Nanobody substitutions against ribonuclease VapC

This site on ribonuclease VapC, from a Trueperaceae bacterium, mixes nonpolar side chains with charged ones and exposed backbone. A binder must cover the greasy parts without leaving polar groups buried and unpaired. All structures and binding effects here are model predictions, not experimental findings.

Target: MNAVVDTNVLIDYLQGRDEAARELERYRVVEVSAVSAAELWAGATTEKRENVVESLLATCVVVPVDDVVAREAGWLRRTRRVRLPDAIVWATARVRGYLLVTRDEGFPADAPEVRHPYRLEP

Starting nanobody: EVKLVESGGGLVQPGGSLRLSCAASGSDISDMTAGWYRQTPGKQRDLVADIFINGRIKYGDSVKGRFTISRDNTKNTVYLQMNSLKPEDTAVYYCYGKRLLLSAYWGQGTQVTVSS

A model of the two together, with the target as the first chain:
């Protein structure tokens, strides 16, 4: 099965967290919203970090924000009161028919496609 | 179960060519990063070539311009065209496929020997 994976889980993975690695291995293909890809690039402040982000994204399917995704995101933002970046990521998962994998608990509780795979306990 | 089977290795003269094939089963090769590593005795495996899910290709420095990786999704197969072979290219060549940066599936390896 495939999944749309949110930025926070991808960051956990890049930081070497076993929880994230085990979660991502469940999926045949990891899909990433263009918004999440942008967030990863924004955090890549060194050449070494940029190379790592480039390598990770090359192993994923980066999903653009096309008309179908944008329309769904606008509806989710308006009706479910989520911030626009979250609405876009959520809409991407809904349009693709996949789970949204995220640690962010700000998504509505009645969204069955939203998966919270683990907690980070310092 | 993902299974990778290499073929096309053998003995060839310097300056010659070989084409390696890696047939995948149990998963679509288009759903993973696929490629080739090679190993000489007593050394770690070295990257030869990657072809990523998004189609981007990366070569090891020692093979750039001489080797070409390609993927045929309809045959579920990855190829390595090796031209202008040198004695230094003598190694066991391993096909691999992986999801993300961590998990990899490996073939059994195929010997390539470049010798007069």
């Amino acid at each position: 099965m495939n999944a749309v994976v949110d930025t926070n889980v991808l960051i956990d993975y890049l930081q070497g967290r076993d929880e994230a690695a085990r979660e991502l291995e469940r999926y045949r293909v990891v899909e990433v919203s263009a918004v999440s890809a942008a967030e990863l690039w924004a955090g890549a402040t060194t050449e070494k970090r940029e190379n790592v982000v480039e390598s990770l994204l090359a192993t994923c399917v980066v999903v653009p924000v096309d008309d179908v995704v944008a329309r769904e995101a606008g509806w989710l933002r308006r009706t479910r009161r989520v911030r626009l970046p979250d609405a876009i990521v959520w809409a991407t998962a809904r349009v693709r028919g996949y789970l949204l994998v995220t640690r962010d608990e700000g998504f509505p509780a009645d969204a069955p496609e939203v998966r919270h795979p683990y907690r980070l306990e310092p | 179960e993902v299974k990778l089977v290499e073929s096309g290795g053998g003995l060839v003269q310097p300056g010659g060519s070989l084409r390696l094939s890696c047939a995948a089963s149990g998963s679509d090769i288009s759903d993973m990063t696929a490629g080739w590593y090679r190993q000489t005795p007593g050394k770690q495996r070295d990257l030869v070539a990657d072809i990523f899910i998004n189609g981007r290709i990366k070569y090891g420095d020692s093979v750039k311009g001489r080797f070409t990786i390609s993927r045929d999704n309809t045959k579920n197969t990855v190829y390595l065209q090796m031209n202008s072979l040198k004695p230094e290219d003598t190694a066991v060549y391993y096909c691999y496929g992986k999801r993300l940066l961590l998990s990899a599936y490996w073939g059994q390896g195929t010997q390539v020997t470049v010798s007069s």

Numbering is sequential along each chain. Substituted residues always belong to the binder, and each variant is compared with the parent sequence, the best design so far.

1. In CDR2, F52 rests on target A58, while I53 touches target T59 and hydrogen-bonds to A58, backbone to backbone. Does F52A/I53L weaken binding? Prediction: yes, greatly. No reliable pose emerges. Losing the aromatic ring or moving the branch point may loosen the loop's fit.

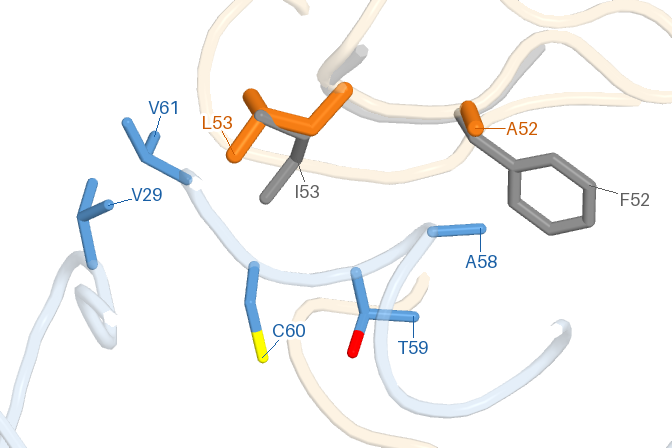
F52A/I53L near target V29, A58 and T59, with old side chains gray, new ones orange and target residues blue. The close-ups each come from a single predicted structure, whose polar contacts are dashed; only those that persist from model to model count as bonds in the text.

2. M32 in CDR1 has no lasting target contact, and F52 lies against target A58. Would M32L/F52A tend to improve or spoil binding? Prediction: it tends to spoil it. The model cannot place the binder confidently, and either substitution could be responsible.

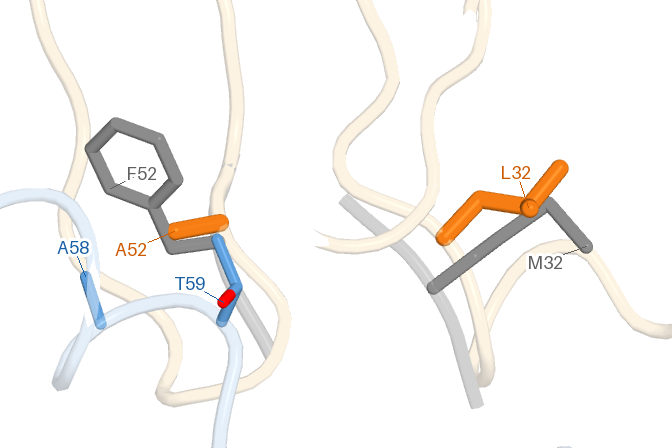
M32L/F52A near target A58 and T59.

3. F52 and I53 meet target A58 and T59, while S103 in CDR3 has no steady partner. What does F52A/I53L/S103T do to affinity? Prediction: it raises it, and this becomes the parent sequence. A52 still touches A58, L53 keeps its contacts and adds target V29, and T103 hydrogen-bonds to target E25. Only S103T separates this from variant 1, so it makes the difference in this background. Serine also has a hydroxyl, but branched threonine may hold it in a better position.

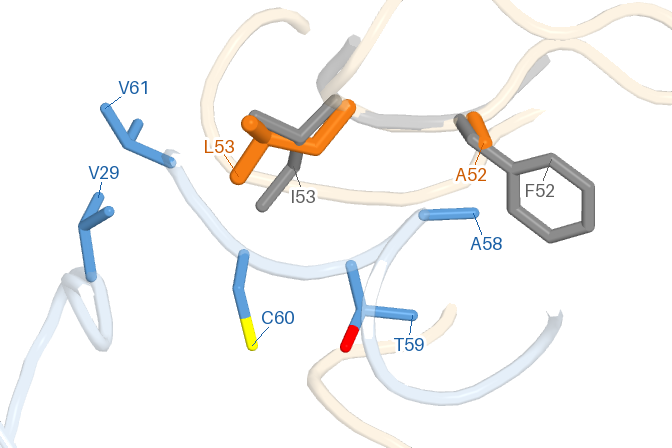
The F52A/I53L substitutions near target V29, A58 and T59.

4. T33 grazes target T59, N54 contacts target A58 and pairs with its backbone, and R56 forms a salt bridge with target E54. Does T33Q/N54V/R56H make a weaker binder? Prediction: yes, much weaker, with no dependable pose. Histidine is shorter than arginine and mostly neutral, so a lost salt bridge is one possible cause.

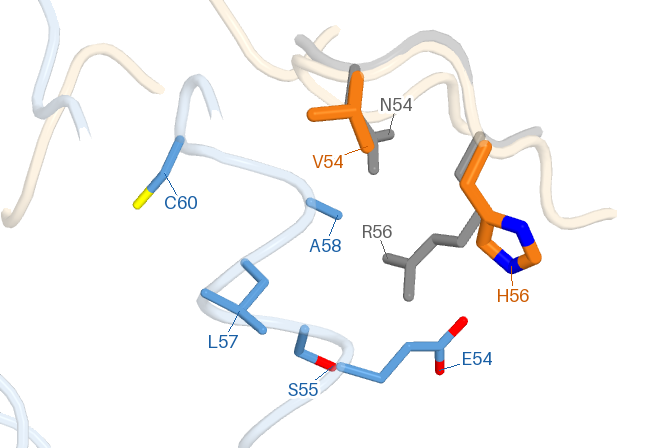
N54V/R56H overlaid on the parent pose, near target E54, S55 and A58.

5. M32 has no regular partner, whereas N54 sits against target A58. Is M32L/N54L likely to help or harm binding? Prediction: it harms it badly, leaving the pose uncertain. Asparagine adopts turn conformations that leucine and valine disfavor, which could apply here and in variant 4, though neither isolates the position.

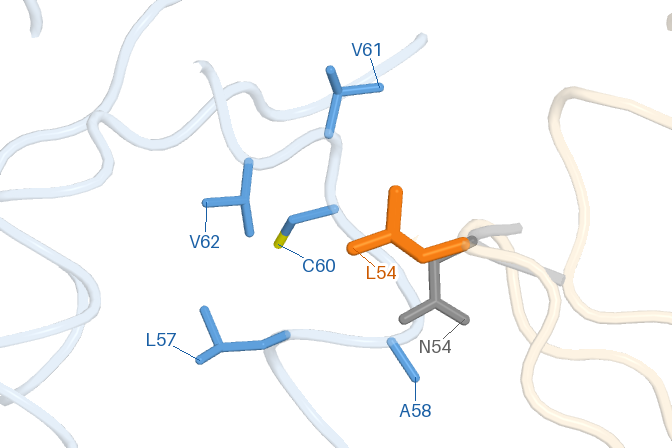
N54L overlaid on the parent pose, near target L57, A58 and C60.

6. T33 in CDR1 only brushes target T59. How does T33L affect affinity? Prediction: it raises it, and the substitution is carried forward. L33 packs against target A58, binder L53 reaches target C60, and binder L100 gains a backbone hydrogen bond to T59. Binder N54 leaves A58, and binder D28 loses a salt bridge with target R28. The larger nonpolar side chain seems to reseat the loops in a favorable trade.

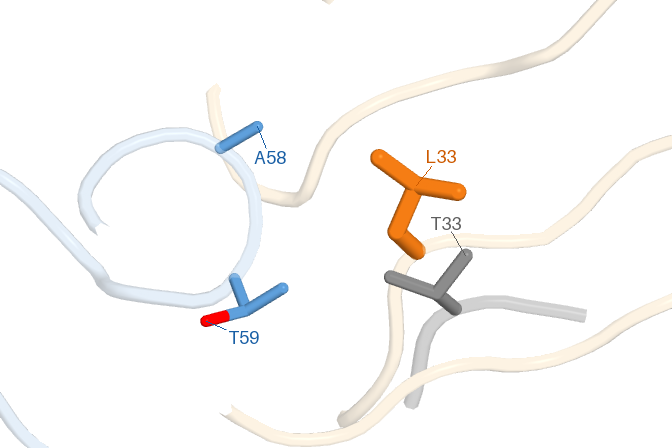
T33L near target A58 and T59.

7. I57 in CDR2 makes no sustained contact with the target. Does I57T weaken binding? Prediction: no, binding is about the same, and the parent sequence stays. Threonine finds no partner either, which probably explains why its polarity matters little.

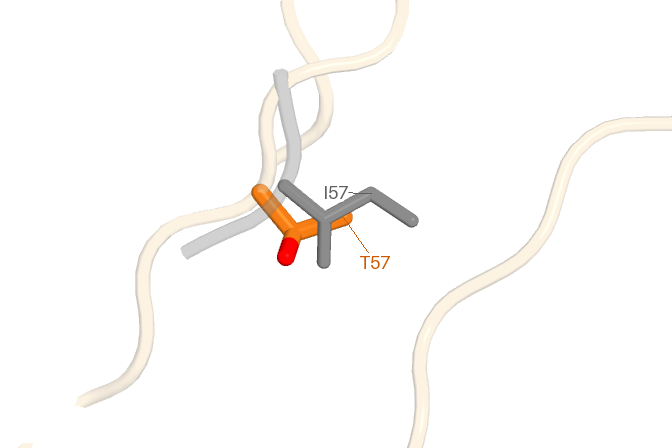
I57T, with no target residue close enough to draw.

8. K58 forms a salt bridge with target E54. In CDR3, L100 covers target Y13, L24 and V30 and bonds through its backbone to T59, while L102 skims Y13. Would K58I/L100N/L102M improve or spoil binding? Prediction: it spoils it severely, and no trustworthy pose remains. Removing a charge pair and putting an amide on a nonpolar patch are both plausible costs.

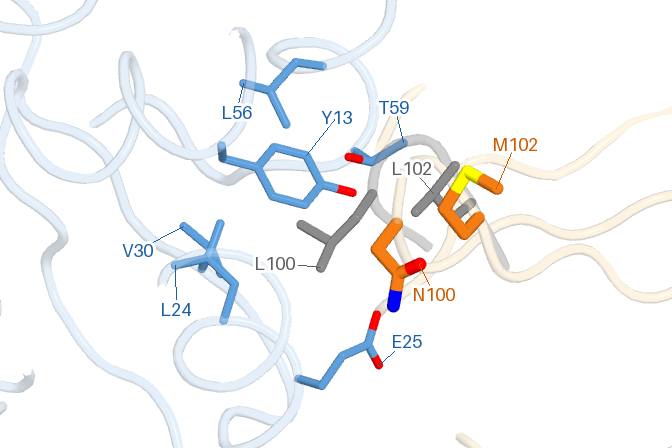
L100N/L102M overlaid on the parent pose, near target Y13, L24 and V30.

9. A52 touches target A58, and L100 occupies its nonpolar patch. R99 forms a salt bridge with target E25 and hydrogen-bonds to the backbone of target Y27 and R28. What happens to affinity with A52Q/R99L/L100I? Prediction: it falls sharply, with no settled pose. Leucine cannot supply arginine's polar bonds, and the other substitutions may fit poorly.

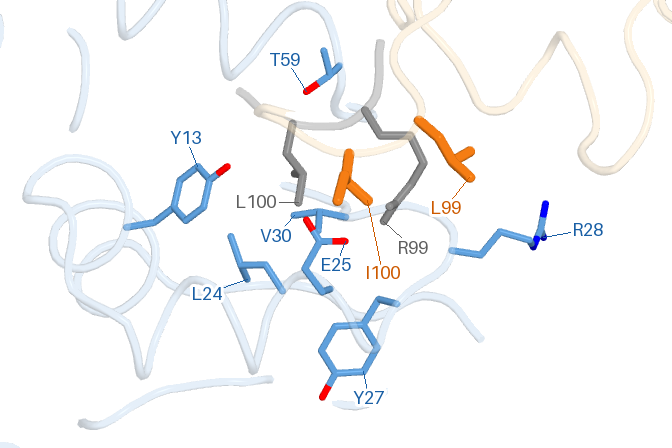
R99L/L100I overlaid on the parent pose, near target Y13, E25 and R28.

10. L33 meets target A58, and L102 grazes target Y13. L101 lies on target Y13, S55 and L56, with a backbone hydrogen bond to Y13. Is L33Q/L101R/L102D a weaker binder? Prediction: yes, far weaker, without a credible pose. Polar and charged groups are costly to strip of water, and this largely nonpolar surface probably offers little in return.

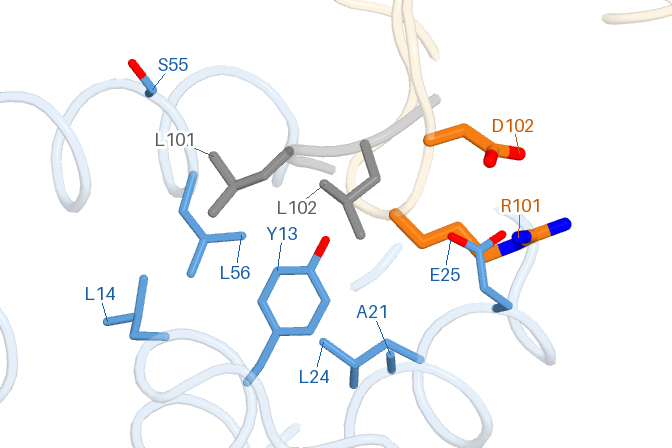
L101R/L102D overlaid on the parent pose, near target Y13, S55 and L56.

11. D28 in CDR1 is only just in contact with target R28, as is K98 in CDR3 with target S55 and T59. Does D28M/K98R tend to help or hurt binding? Prediction: it helps greatly, and this becomes the parent sequence. R98 hydrogen-bonds to the backbone of S55, binder L100 adds contact with target E25, and M28 has no steady partner. Arginine's longer reach may explain the gain, but the substitutions are not tested apart.

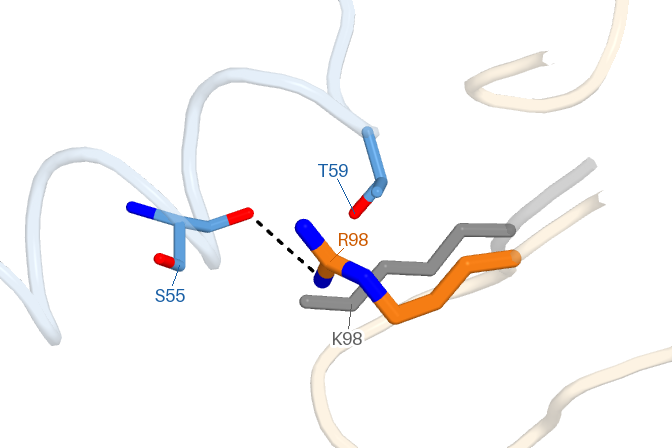
K98R near target S55 and T59.

12. D31 lies against target R28 and V29, forming a salt bridge with R28, and L100 spans target Y13, L24, E25 and V30. What does D31S/L100A do to affinity? Prediction: it lowers it steeply, and the binder cannot be placed reliably. Serine lacks the charge, and alanine probably leaves the patch uncovered.

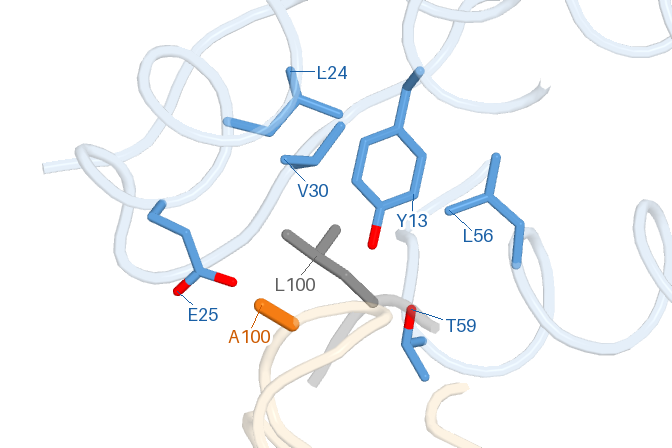
L100A overlaid on the parent pose, near target Y13, L24 and V30.

13. L53 touches target T59 and C60 and pairs with the backbone of A58, while R98 bonds to the backbone of target S55. Does L53S/R98L weaken binding? Prediction: yes, greatly, with no convincing pose. Serine gives up nonpolar bulk and leucine cannot donate a side-chain hydrogen bond, so either may be to blame.

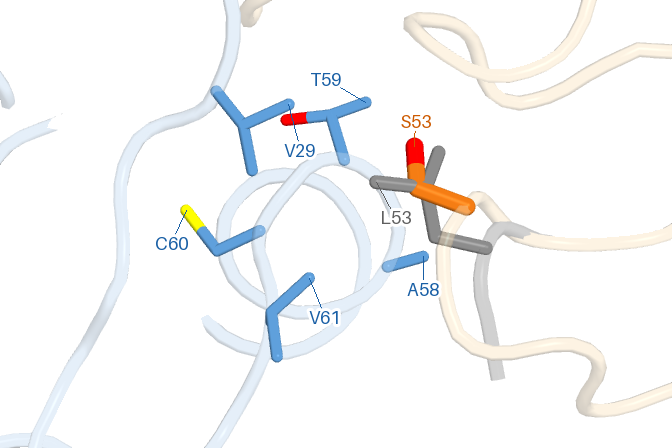
L53S near target A58, T59 and C60.

14. L33 now lightly touches target A58 and T59, and L102 skims target Y13. Would L33I/L102H improve or spoil binding? Prediction: it tends to spoil it. I33 packs more fully on A58 and T59, and H102 still only grazes Y13, but binder L100 loses target V30. A local gain may come at the expense of the CDR3 fit.

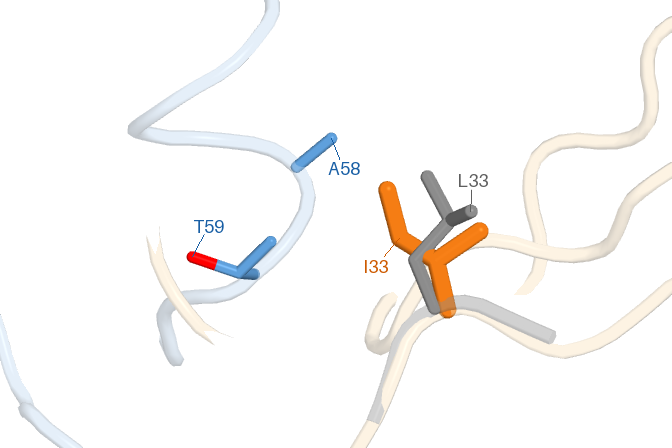
L33I near target A58 and T59.

15. L100 covers target Y13, L24, E25 and V30, and its backbone bonds to T59. How does L100R change affinity? Prediction: it lowers it greatly. R100 still meets Y13, L24 and V30 and hydrogen-bonds to the backbone of target L24, Y27 and R28, but the E25 contact and T59 bond disappear. The new bonds apparently do not make up for leucine's fit. Variants carrying asparagine, isoleucine or alanine here also lose, suggesting that both shape and nonpolar character matter.

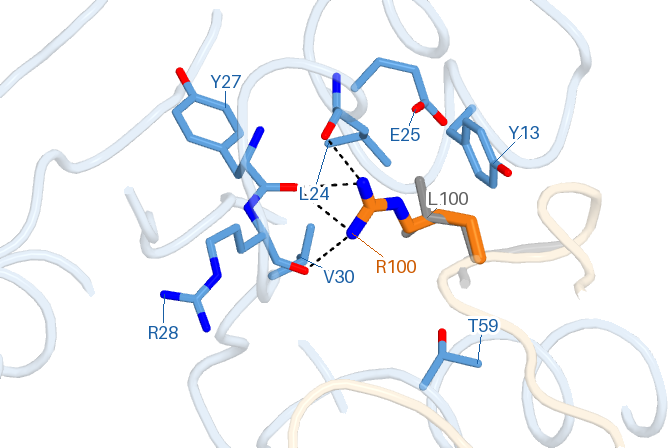
L100R near target Y13, L24, Y27, R28 and V30.

16. L101 nestles among target Y13, V52, S55 and L56, and T103 hydrogen-bonds to target E25. Does L101F/T103R make a weaker binder? Prediction: yes, much weaker, with the pose unresolved. The ring may crowd its site, and arginine, despite a charge complementary to E25, may be too long to replace threonine.

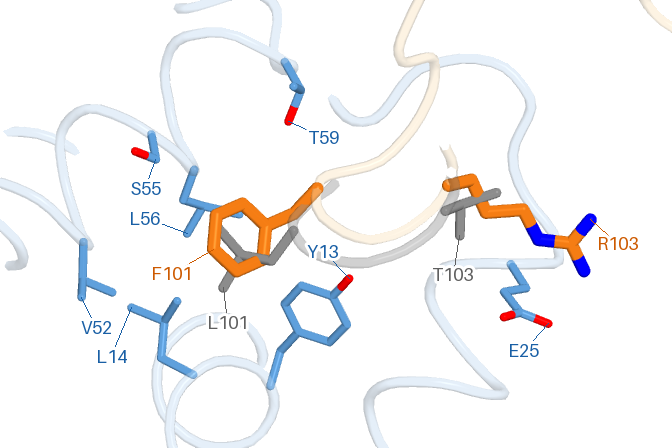
L101F/T103R near target Y13, E25, V52 and L56.

17. D31 pairs with target R28, L53 rests on target T59 and C60, and L101 sits between target Y13 and L56. Is D31G/L53M/L101F likely to help or harm binding? Prediction: it harms it severely, and no firm pose appears. Crowding by phenylalanine would fit variant 16 too, but glycine also removes a salt bridge, so the cause remains open.

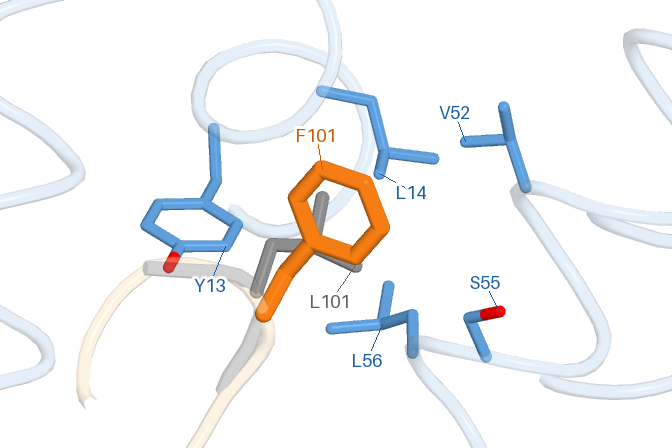
L101F near target Y13, V52, S55 and L56.

18. L100 and L101 cover the surface around target Y13, which L102 brushes. What does L100R/L101K/L102P do to affinity? Prediction: it lowers it sharply, leaving no reliable pose. L100R is already costly alone, while lysine brings another charge to nonpolar surface and proline may distort the loop.

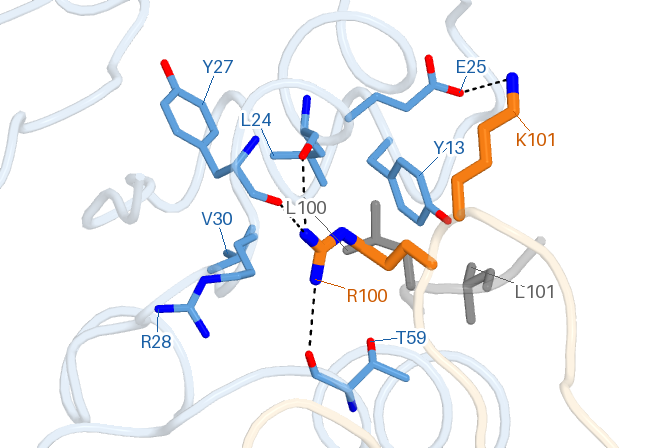
L100R/L101K near target Y13, L24 and V30.

The best design is variant 11, which carries D28M/T33L/F52A/I53L/K98R/S103T and is predicted to bind far better than the starting nanobody, with a confidently modelled interface.

Final nanobody: EVKLVESGGGLVQPGGSLRLSCAASGSMISDMLAGWYRQTPGKQRDLVADIALNGRIKYGDSVKGRFTISRDNTKNTVYLQMNSLKPEDTAVYYCYGRRLLLTAYWGQGTQVTVSS

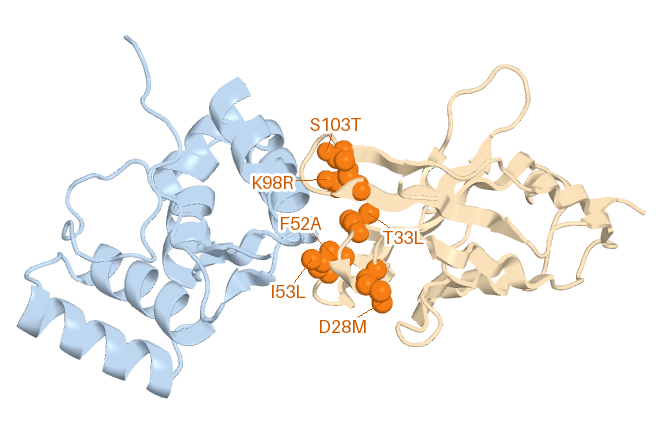
The final complex, with the target pale blue, the binder pale orange and side chains that differ from the start as orange spheres.

The predictions favor a nonpolar core built on two CDR3 leucines: binder L100 against target Y13, L24 and V30, and binder L101 against target Y13, V52 and L56, each also making a backbone hydrogen bond. Beside target A58 to C60, they favor binder L33 and L53, with a small A52 acceptable when T103 is present.

Around this core, the favored design pairs binder D31 with target R28, binder K58 with target E54, binder R98 with the backbone of target S55, and binder T103 with target E25. The predictions argue against charging, shrinking or enlarging the central leucines, and against removing these polar partners. The evidence is firmest against L100R, since the other losses come from combined substitutions.